Biochemist: A tryptophan on a loop marks the site on our target, a GST C-terminal domain-containing protein from the Telluria group.

The target sequence is: MLDFYYVATPQGQQLLMFLEETGLPFRRIPKANSLAMVDHWPMDAGEPLALQESGAMLLYLAEKAGFGLPAGMRARTEARQWLFWQKSFECHGRETAELFSTLDKQLAEQAYLCGEQYSVADIACFPWVSARGAQLAAYPSLARWFHAISQRPATQRAYGREMSTFAGAPDRPDPEVDIPALAGVLP

The starting minibinder, 64 residues long, is: MSEPDRRAREALAKYLGILKALFRAGDPLTPEEAAAYLQSRTEIDRAARRYERELDGLPPDPDD

Computed backbone of the complex, before any changes:
């Protein structure tokens, strides 16, 4: 069981997107003051593990679920670099045009930030691009990428919960998961 | 460790094993693999609900 101390921020949305992609059981703790998690069933079967920092949470959960980190040392290293880079959106002096240009250039010749596979790098950056709300028309590769991720059922579930105007929205994950390998088997 | 906690840990370990295999392969599932996924999904959802009810001090749900 993951106790998820959700806050309505891009970082909180990163974790909701990941949890919806994997179907990991969690409960959302209402009225949290800061983003955190407690994993009562840690990978080492030890004491409950407290987690802070969304990038560290994504890395931990990706190892736990086997989702979101590309195979191979080079692609995994690139994914980790993007997890640190996404903190640039928190820097007061960093302009949207600079950050979006960096993403658009990276996406010019590949579907996702680390290549052809959707990863935690994309999950980490998507809520920041959404929150900046800038016109994507000037950034065609970024716009394509944003649309592709926005169409994922897990993204729609994560943002549907975020966009609820009613306090006390359901805090249990949808048991259905968006696993590409299942797309051809389910009727 | 309570019985709901132990069962939930066992169900989660099975679920995680299946997820890792599915995400790593990336290929369409065989009917057997799809059945195993759906069964494990059902088991973890039920086990997690039993554990959560225990944490909240609620009686066991006979349908779990």
């Amino acid at each position: 069981m993951l106790d998820f101390y959700y806050v309505a921020t891009p970082q909180g949305q990163q974790l909701l997107m990941f949890l919806e992609e994997t179907g990991l059981p969690f409960r959302r703790i209402p009225k949290a003051n800061s983003l955190a998690m407690v994993d009562h069933w840690p990978m080492d079967a030890g004491e409950p593990l407290a987690l802070q920092e969304s990038g560290a949470m994504l890395l931990y959960l990706a190892e736990k679920a086997g989702f979101g980190l590309p195979a191979g040392m080079r692609a995994r290293t690139e994914a980790r670099q993007w997890l640190f880079w996404q903190k640039s959106f928190e820097c007061h002096g960093r302009e949207t045009a600079e950050l979006f240009s960096t993403l658009d250039k990276q996406l010019a010749e590949q579907a996702y930030l680390c290549g052809e596979q959707y990863s935690v790098a994309d999950i980490a950056c998507f809520p920041w691009v959404s929150a900046r709300g800038a016109q994507l028309a000037a950034y065609p590769s970024l716009a394509r990428w944003f649309h592709a991720i926005s169409q994922r059922p897990a993204t729609q579930r994560a943002y549907g919960r975020e966009m609820s105007t009613f306090a006390g929205a359901p805090d249990r994950p949808d048991p259905e998961v968006d696993i590409p390998a299942l797309a051809g088997v389910l009727p | 460790m309570s019985e709901p906690d132990r069962r939930a840990r066992e169900a989660l370990a099975k679920y995680l094993g299946i997820l890792k295999a599915l995400f790593r392969a990336g290929d369409p599932l065989t009917p057997e693999e799809a059945a195993a996924y759906l069964q494990s999904r059902t088991e973890i959802d039920r086990a997690a609900r039993r554990y959560e009810r225990e944490l909240d001090g609620l009686p066991p749900d006979p349908d779990d």

Structural biologist: All structures and binding effects here are computed, not measured. Each candidate is compared with its parent, the best design so far, and replaces it only by ranking higher.

Biochemist: In the binder's first helix, R9 touches target W41 and hydrogen-bonds to the H40 backbone, while F23 lies against target G66, F67 and I179. How does R9F+F23W look for binding?

Structural biologist: Poor; predicted binding deteriorates sharply. No reliable complex emerges, so I can't separate a lost hydrogen bond from possible crowding by the larger ring.

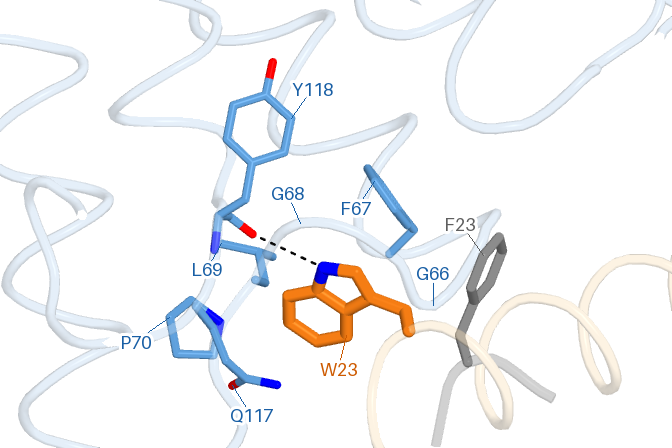
F23W beside target G66, F67 and Y118, with the old side chain gray, the new one orange and target residues blue. Throughout, dashed lines are the polar contacts of just the one model drawn; the discussion ignores those that don't recur across predictions.

Biochemist: Binder loop residue P28 has no stable contact, and A48, in the second helix, rests on target P25. Does P28M+A48E reduce affinity?

Structural biologist: Yes, predicted affinity falls greatly, and the binder's placement becomes uncertain. Glutamate may be too large and polar to sit against that proline.

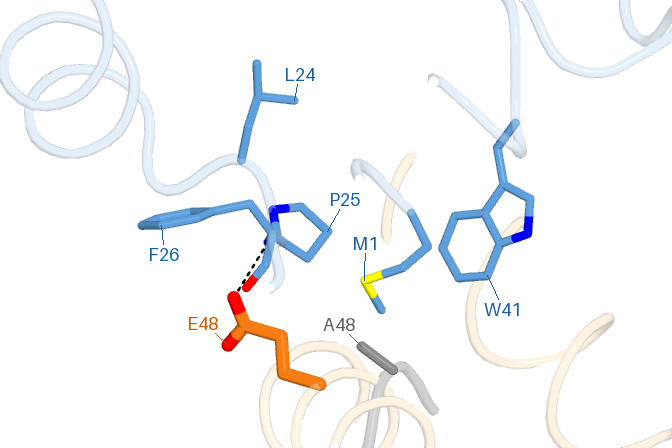
A48E near target M1, P25 and W41.

Biochemist: Binder Y15 hydrogen-bonds to the target's T22 backbone, and E52 touches target R27. Is Y15F+E52Q a worse binder than the parent?

Structural biologist: Yes, it is predicted to bind worse. F15 touches target G23 but lacks the bonding hydroxyl. Q52 hydrogen-bonds to target R27, which loses its salt bridge with binder D56. Either loss could matter.

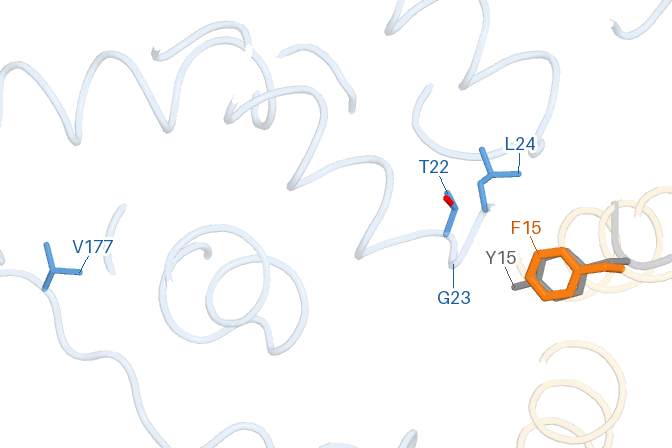
Y15F beside target T22 and G23.

Biochemist: Binder A8 sits against target W41, while R49 has no lasting partner. How does A8F+R49D look?

Structural biologist: Poor; modelled binding deteriorates. Without a trustworthy structure, I can only suggest that phenylalanine crowds the tryptophan.

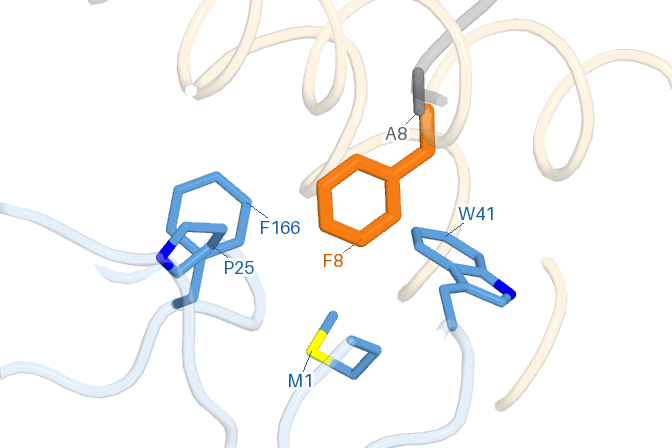
A8F near target P25 and W41.

Biochemist: Binder K20 touches target A65, next to the patch under F23. Does K20E+F23I reduce affinity?

Structural biologist: Yes, computed affinity drops steeply, leaving no dependable arrangement. Reversing the charge, removing the aromatic ring, or both may loosen the hold on this patch.

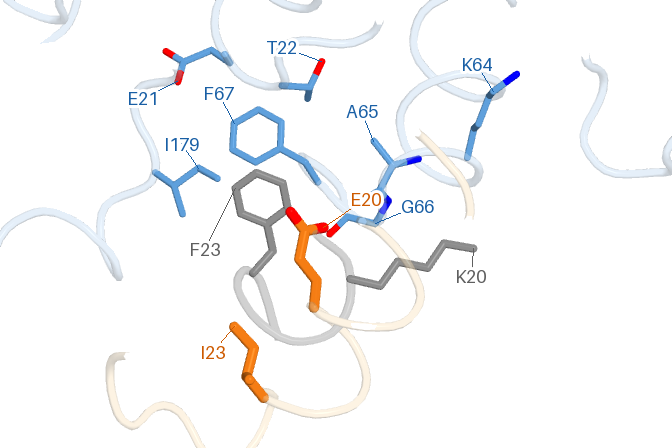
K20E+F23I laid onto the parent's pose, near target K64, A65 and F67.

Biochemist: L29 in the binder's loop touches target L182, and L38 in its second helix touches target L186. Does L29P+L38A bind worse than the parent?

Structural biologist: No, it is predicted to bind better and becomes the parent. Neither new residue keeps a stable contact, though binder R9 gains a hydrogen bond to the target's A45 backbone. Proline might stiffen the loop, but the contacts don't clearly explain the gain.

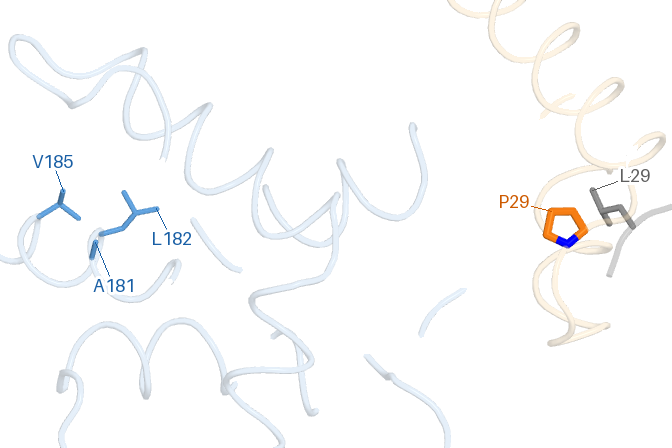
L29P near target A181, L182 and V185.

Biochemist: Binder L19 rests on target T22, and K20 now touches target A65 and G66 and hydrogen-bonds to the K64 backbone. How does L19E+K20S look?

Structural biologist: Poor; expected binding is far weaker, and the docking is unresolved. Glutamate may put charge where a nonpolar group fits, and serine lacks lysine's reach.

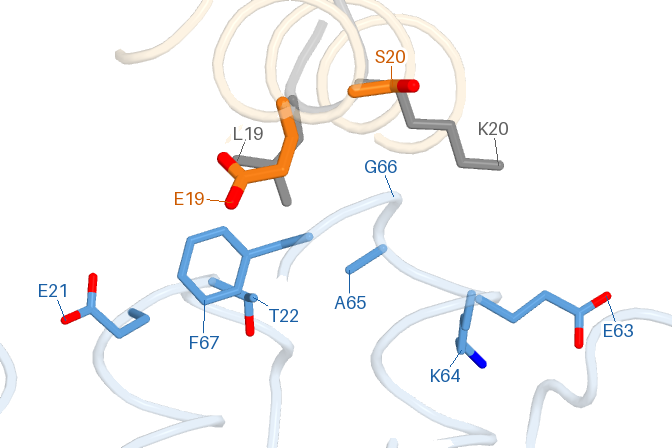
L19E+K20S laid onto the parent's pose, near target T22, K64 and G66.

Biochemist: At those same contacts, does L19F+K20F reduce affinity?

Structural biologist: Yes, it reduces predicted affinity. F19 reaches target T22 and F67, while F20 keeps only target G66 and loses the hydrogen bond. Binder R41 also sits close to target R172, so repulsion may contribute.

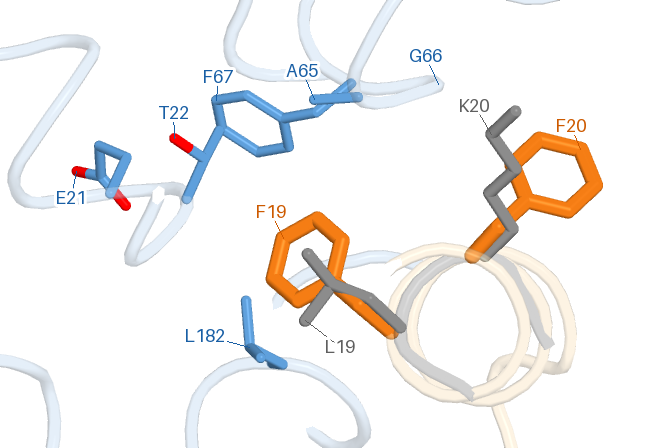
L19F+K20F near target T22, G66 and F67, with the parent laid onto the new pose.

Biochemist: Binder Y15 bonds to the target's T22 backbone and touches G23, while E52 meets target M1 and R27. Is Y15D+E52D worse than the parent?

Structural biologist: Yes, it is computed to bind far worse, with no credible placement. Both side chains get shorter and may fall short of their partners.

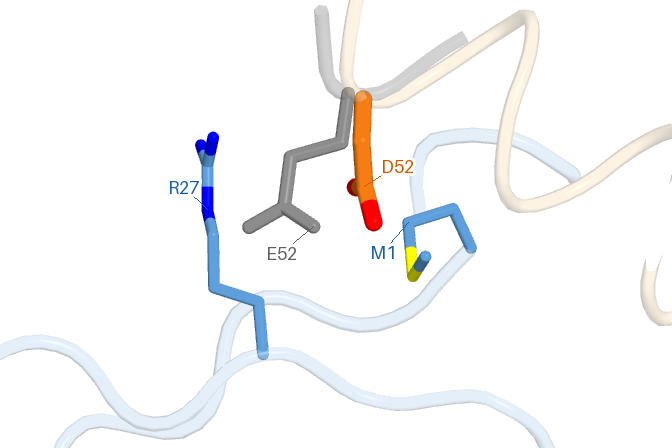
E52D beside target M1 and R27.

Biochemist: Early in the first helix, binder D5 hydrogen-bonds to target W41, and L12 lies against target P25 and W41. How does D5E+L12Y look?

Structural biologist: Poor; predicted binding weakens. Y12 keeps those partners and adds target K64, but the binder shifts, E5 only grazes target W41, and R9 loses its bonds to the target backbone. Tyrosine's bulk may displace the helix.

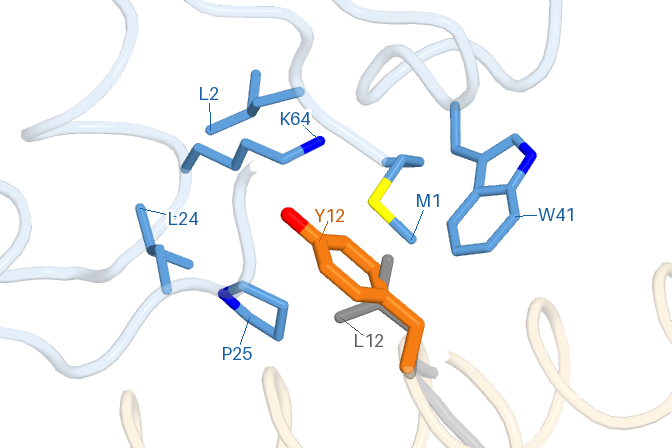
L12Y among target P25, W41 and K64, with the parent laid onto the new pose.

Biochemist: Binder F23 currently rests on target F67, and T42 has no regular partner. Does F23Y+T42R reduce affinity?

Structural biologist: No, it raises predicted affinity, and both mutations carry forward. Y23 lies against target F67, G68, L69 and G184, with hydrogen bonds to Q117 and the Y118 backbone. R42 makes no stable contact here. A ring with a hydroxyl plausibly suits these loops, though neither mutation is tested alone.

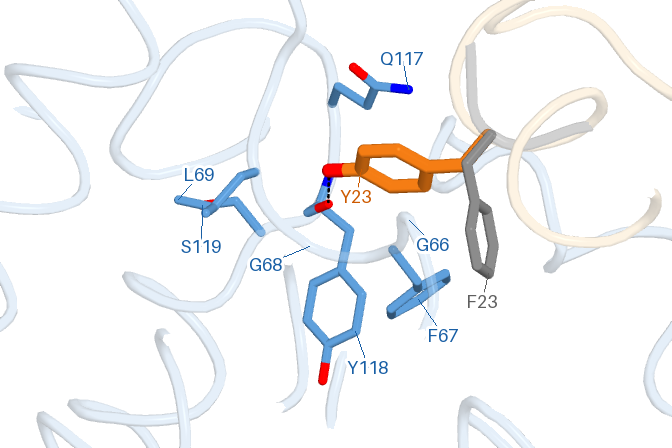
F23Y among target F67, Q117 and Y118, with the parent laid onto the new pose.

Biochemist: Binder Y23 holds that network, and P29 touches target I179. Is Y23L+P29W worse than the parent?

Structural biologist: Yes, modelled binding is far worse. L23 retains only target F67. W29 spreads over target I179, L182 and A183, which apparently cannot replace the tyrosine's interactions.

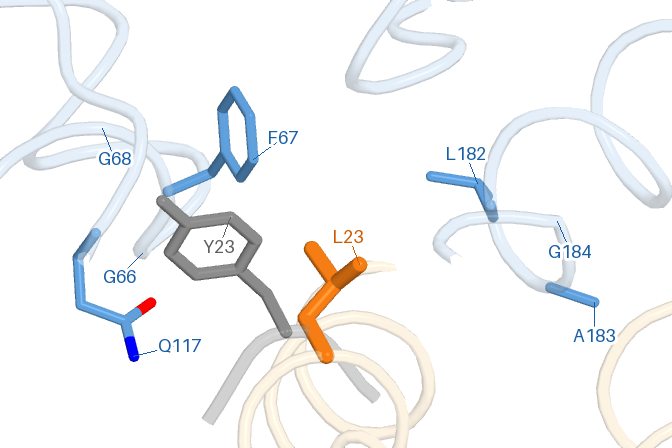
Y23L near target F67, G68 and Q117.

Biochemist: Binder D5 hydrogen-bonds to target W41, and I44, in the second helix, meets target P25. How does D5E+I44L look?

Structural biologist: Promising: predicted binding improves, making this the parent. E5 both bonds to and lies against target W41, L44 keeps target P25, and R42 gains salt bridges to target D174 and E176. Glutamate's reach may help, but it also appears in the weaker D5E+L12Y, so its own contribution is unclear.

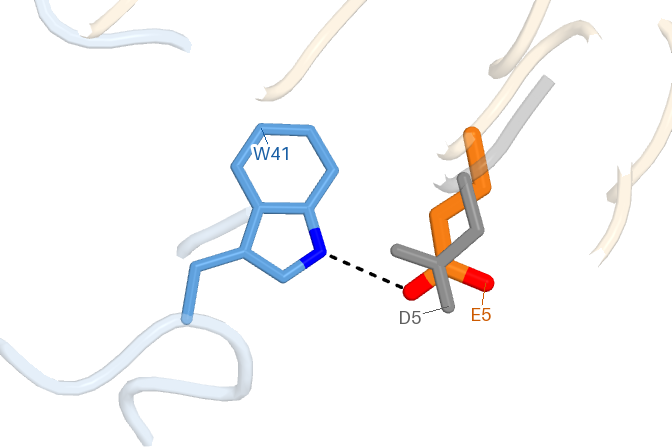
D5E beside target W41.

Biochemist: Binder Y37 covers target P175, I179 and L182, while P29 just brushes the latter two. Does P29A+Y37L reduce affinity?

Structural biologist: Yes, expected affinity falls sharply. Neither replacement holds a contact, the binder moves, and R42 loses its bridge to target D174. Leucine may be too small to span this nonpolar helical surface.

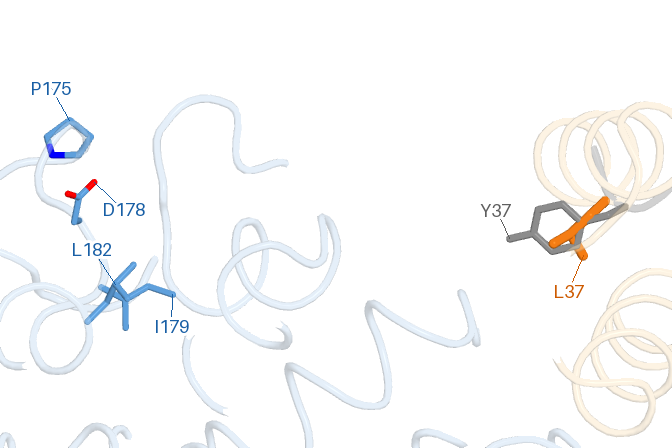
Y37L near target P175, I179 and L182.

Biochemist: Binder R9 leans on target W41, and Y23 links the target's F67 and Q117 loops. Is R9E+Y23M worse than the parent?

Structural biologist: Yes, it is predicted to bind far worse, and the complex is too uncertain to read. Methionine cannot supply tyrosine's hydroxyl, and glutamate generally suits a tryptophan face less well than arginine does.

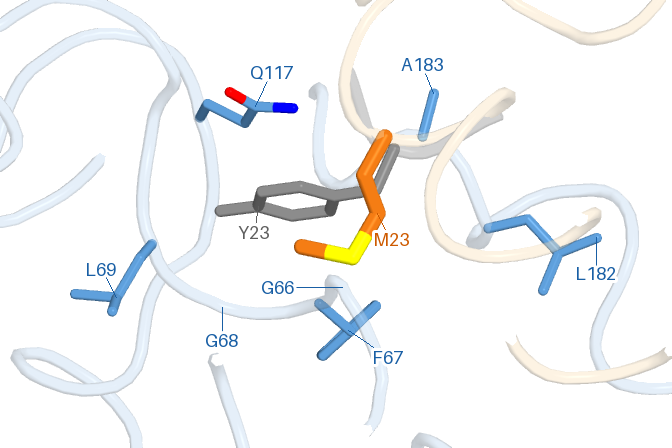
Y23M laid onto the parent's pose, near target F67, L69 and Q117.

Biochemist: Binder L19 touches target T22 and F67, one helical turn from Y23 and its loop contacts. How does L19M+Y23R look?

Structural biologist: Poor; computed binding deteriorates greatly. The binder shifts, bringing M19 onto target P180 and L182. R23 touches target F67 and bonds to the G66 backbone, but loses Q117 and Y118. Flexible side chains may anchor this helix less well.

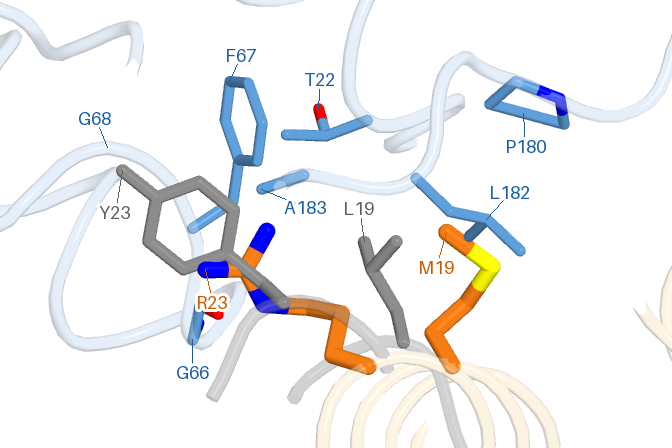
L19M+Y23R near target G66, F67, P180 and L182.

Biochemist: Binder L16 sits against target L24 and A65, and Y37 covers the target's I179 patch. Does L16D+Y37V reduce affinity?

Structural biologist: Yes, by a large predicted margin. D16 only skims the target, V37 has no lasting contact, and the binder repositions. Probably both sites need substantial nonpolar surface.

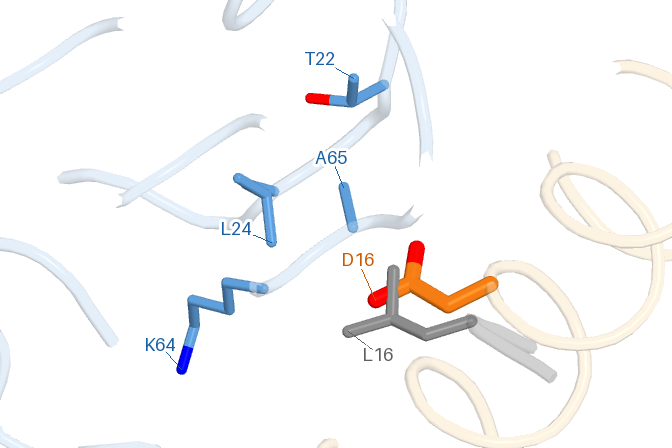
L16D near target T22, L24 and A65.

Biochemist: Binder L12 touches target W41, and Y23 bonds to target Q117 and Y118. Is L12I+Y23Q worse than the parent?

Structural biologist: Yes, it is expected to bind far worse. I12 keeps target W41, but E5 loses it as the binder shifts. Q23 touches target F67 and A181 without the tyrosine's hydrogen bonds, suggesting that polarity alone is insufficient.

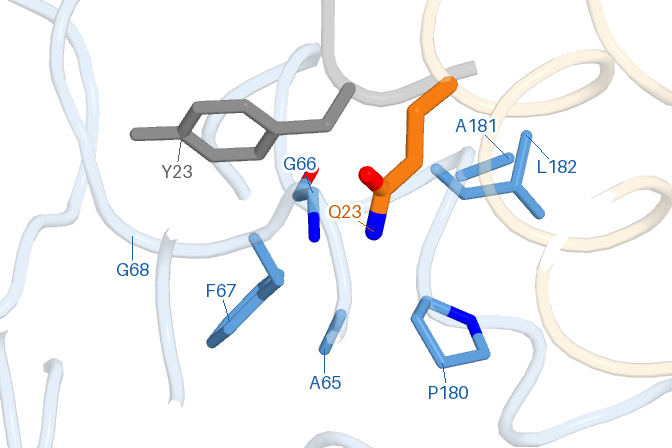
Y23Q near target F67 and A181.

Biochemist: Which candidate ranks highest overall?

Structural biologist: The one carrying D5E+F23Y+L29P+L38A+T42R+I44L, which has a confidently modelled interface and is predicted to bind far better than the start.

Its sequence is: MSEPERRAREALAKYLGILKALYRAGDPPTPEEAAAYAQSRRELDRAARRYERELDGLPPDPDD

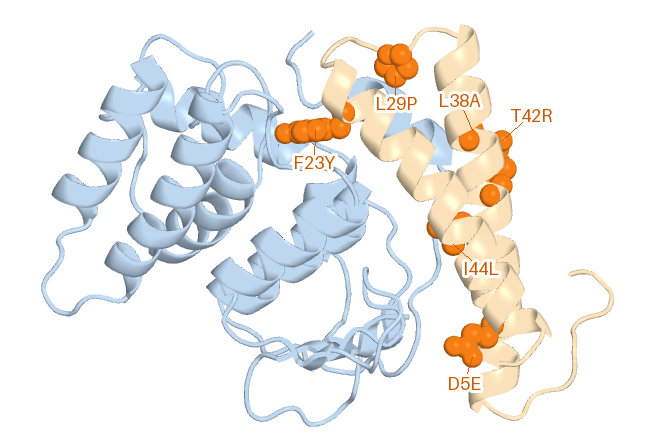
The whole final complex, with the target pale blue, the binder pale orange and side chains that differ from the start as orange spheres.

Biochemist: So what does this target want from a binder?

Structural biologist: Because mutations come in pairs, individual preferences are inferences. In the binder's first helix, the predictions favor Y23, whose ring and hydroxyl suit the target's F67 and Q117 loops. They also favor nonpolar L16 and L19, a long K20, and Y15 bonding to the target's T22 backbone. Around target W41, they favor hydrogen-bonding E5, small A8, positive R9 and aliphatic L12.

In the second helix, they favor aromatic Y37 on the target's I179 patch, and nonpolar L44 and small A48 on target P25. Charges pair up too: binder R42 with target D174 and E176, binder D45 and E52 with target R172, and binder D56 with target R27. Leucine contacts from binder positions 29 and 38 appear dispensable.

The predictions disfavor candidates that remove the binder's rings at 15, 23 or 37, add rings at 8 or 12, or put acidic residues at 9, 16, 19, 20 or 48.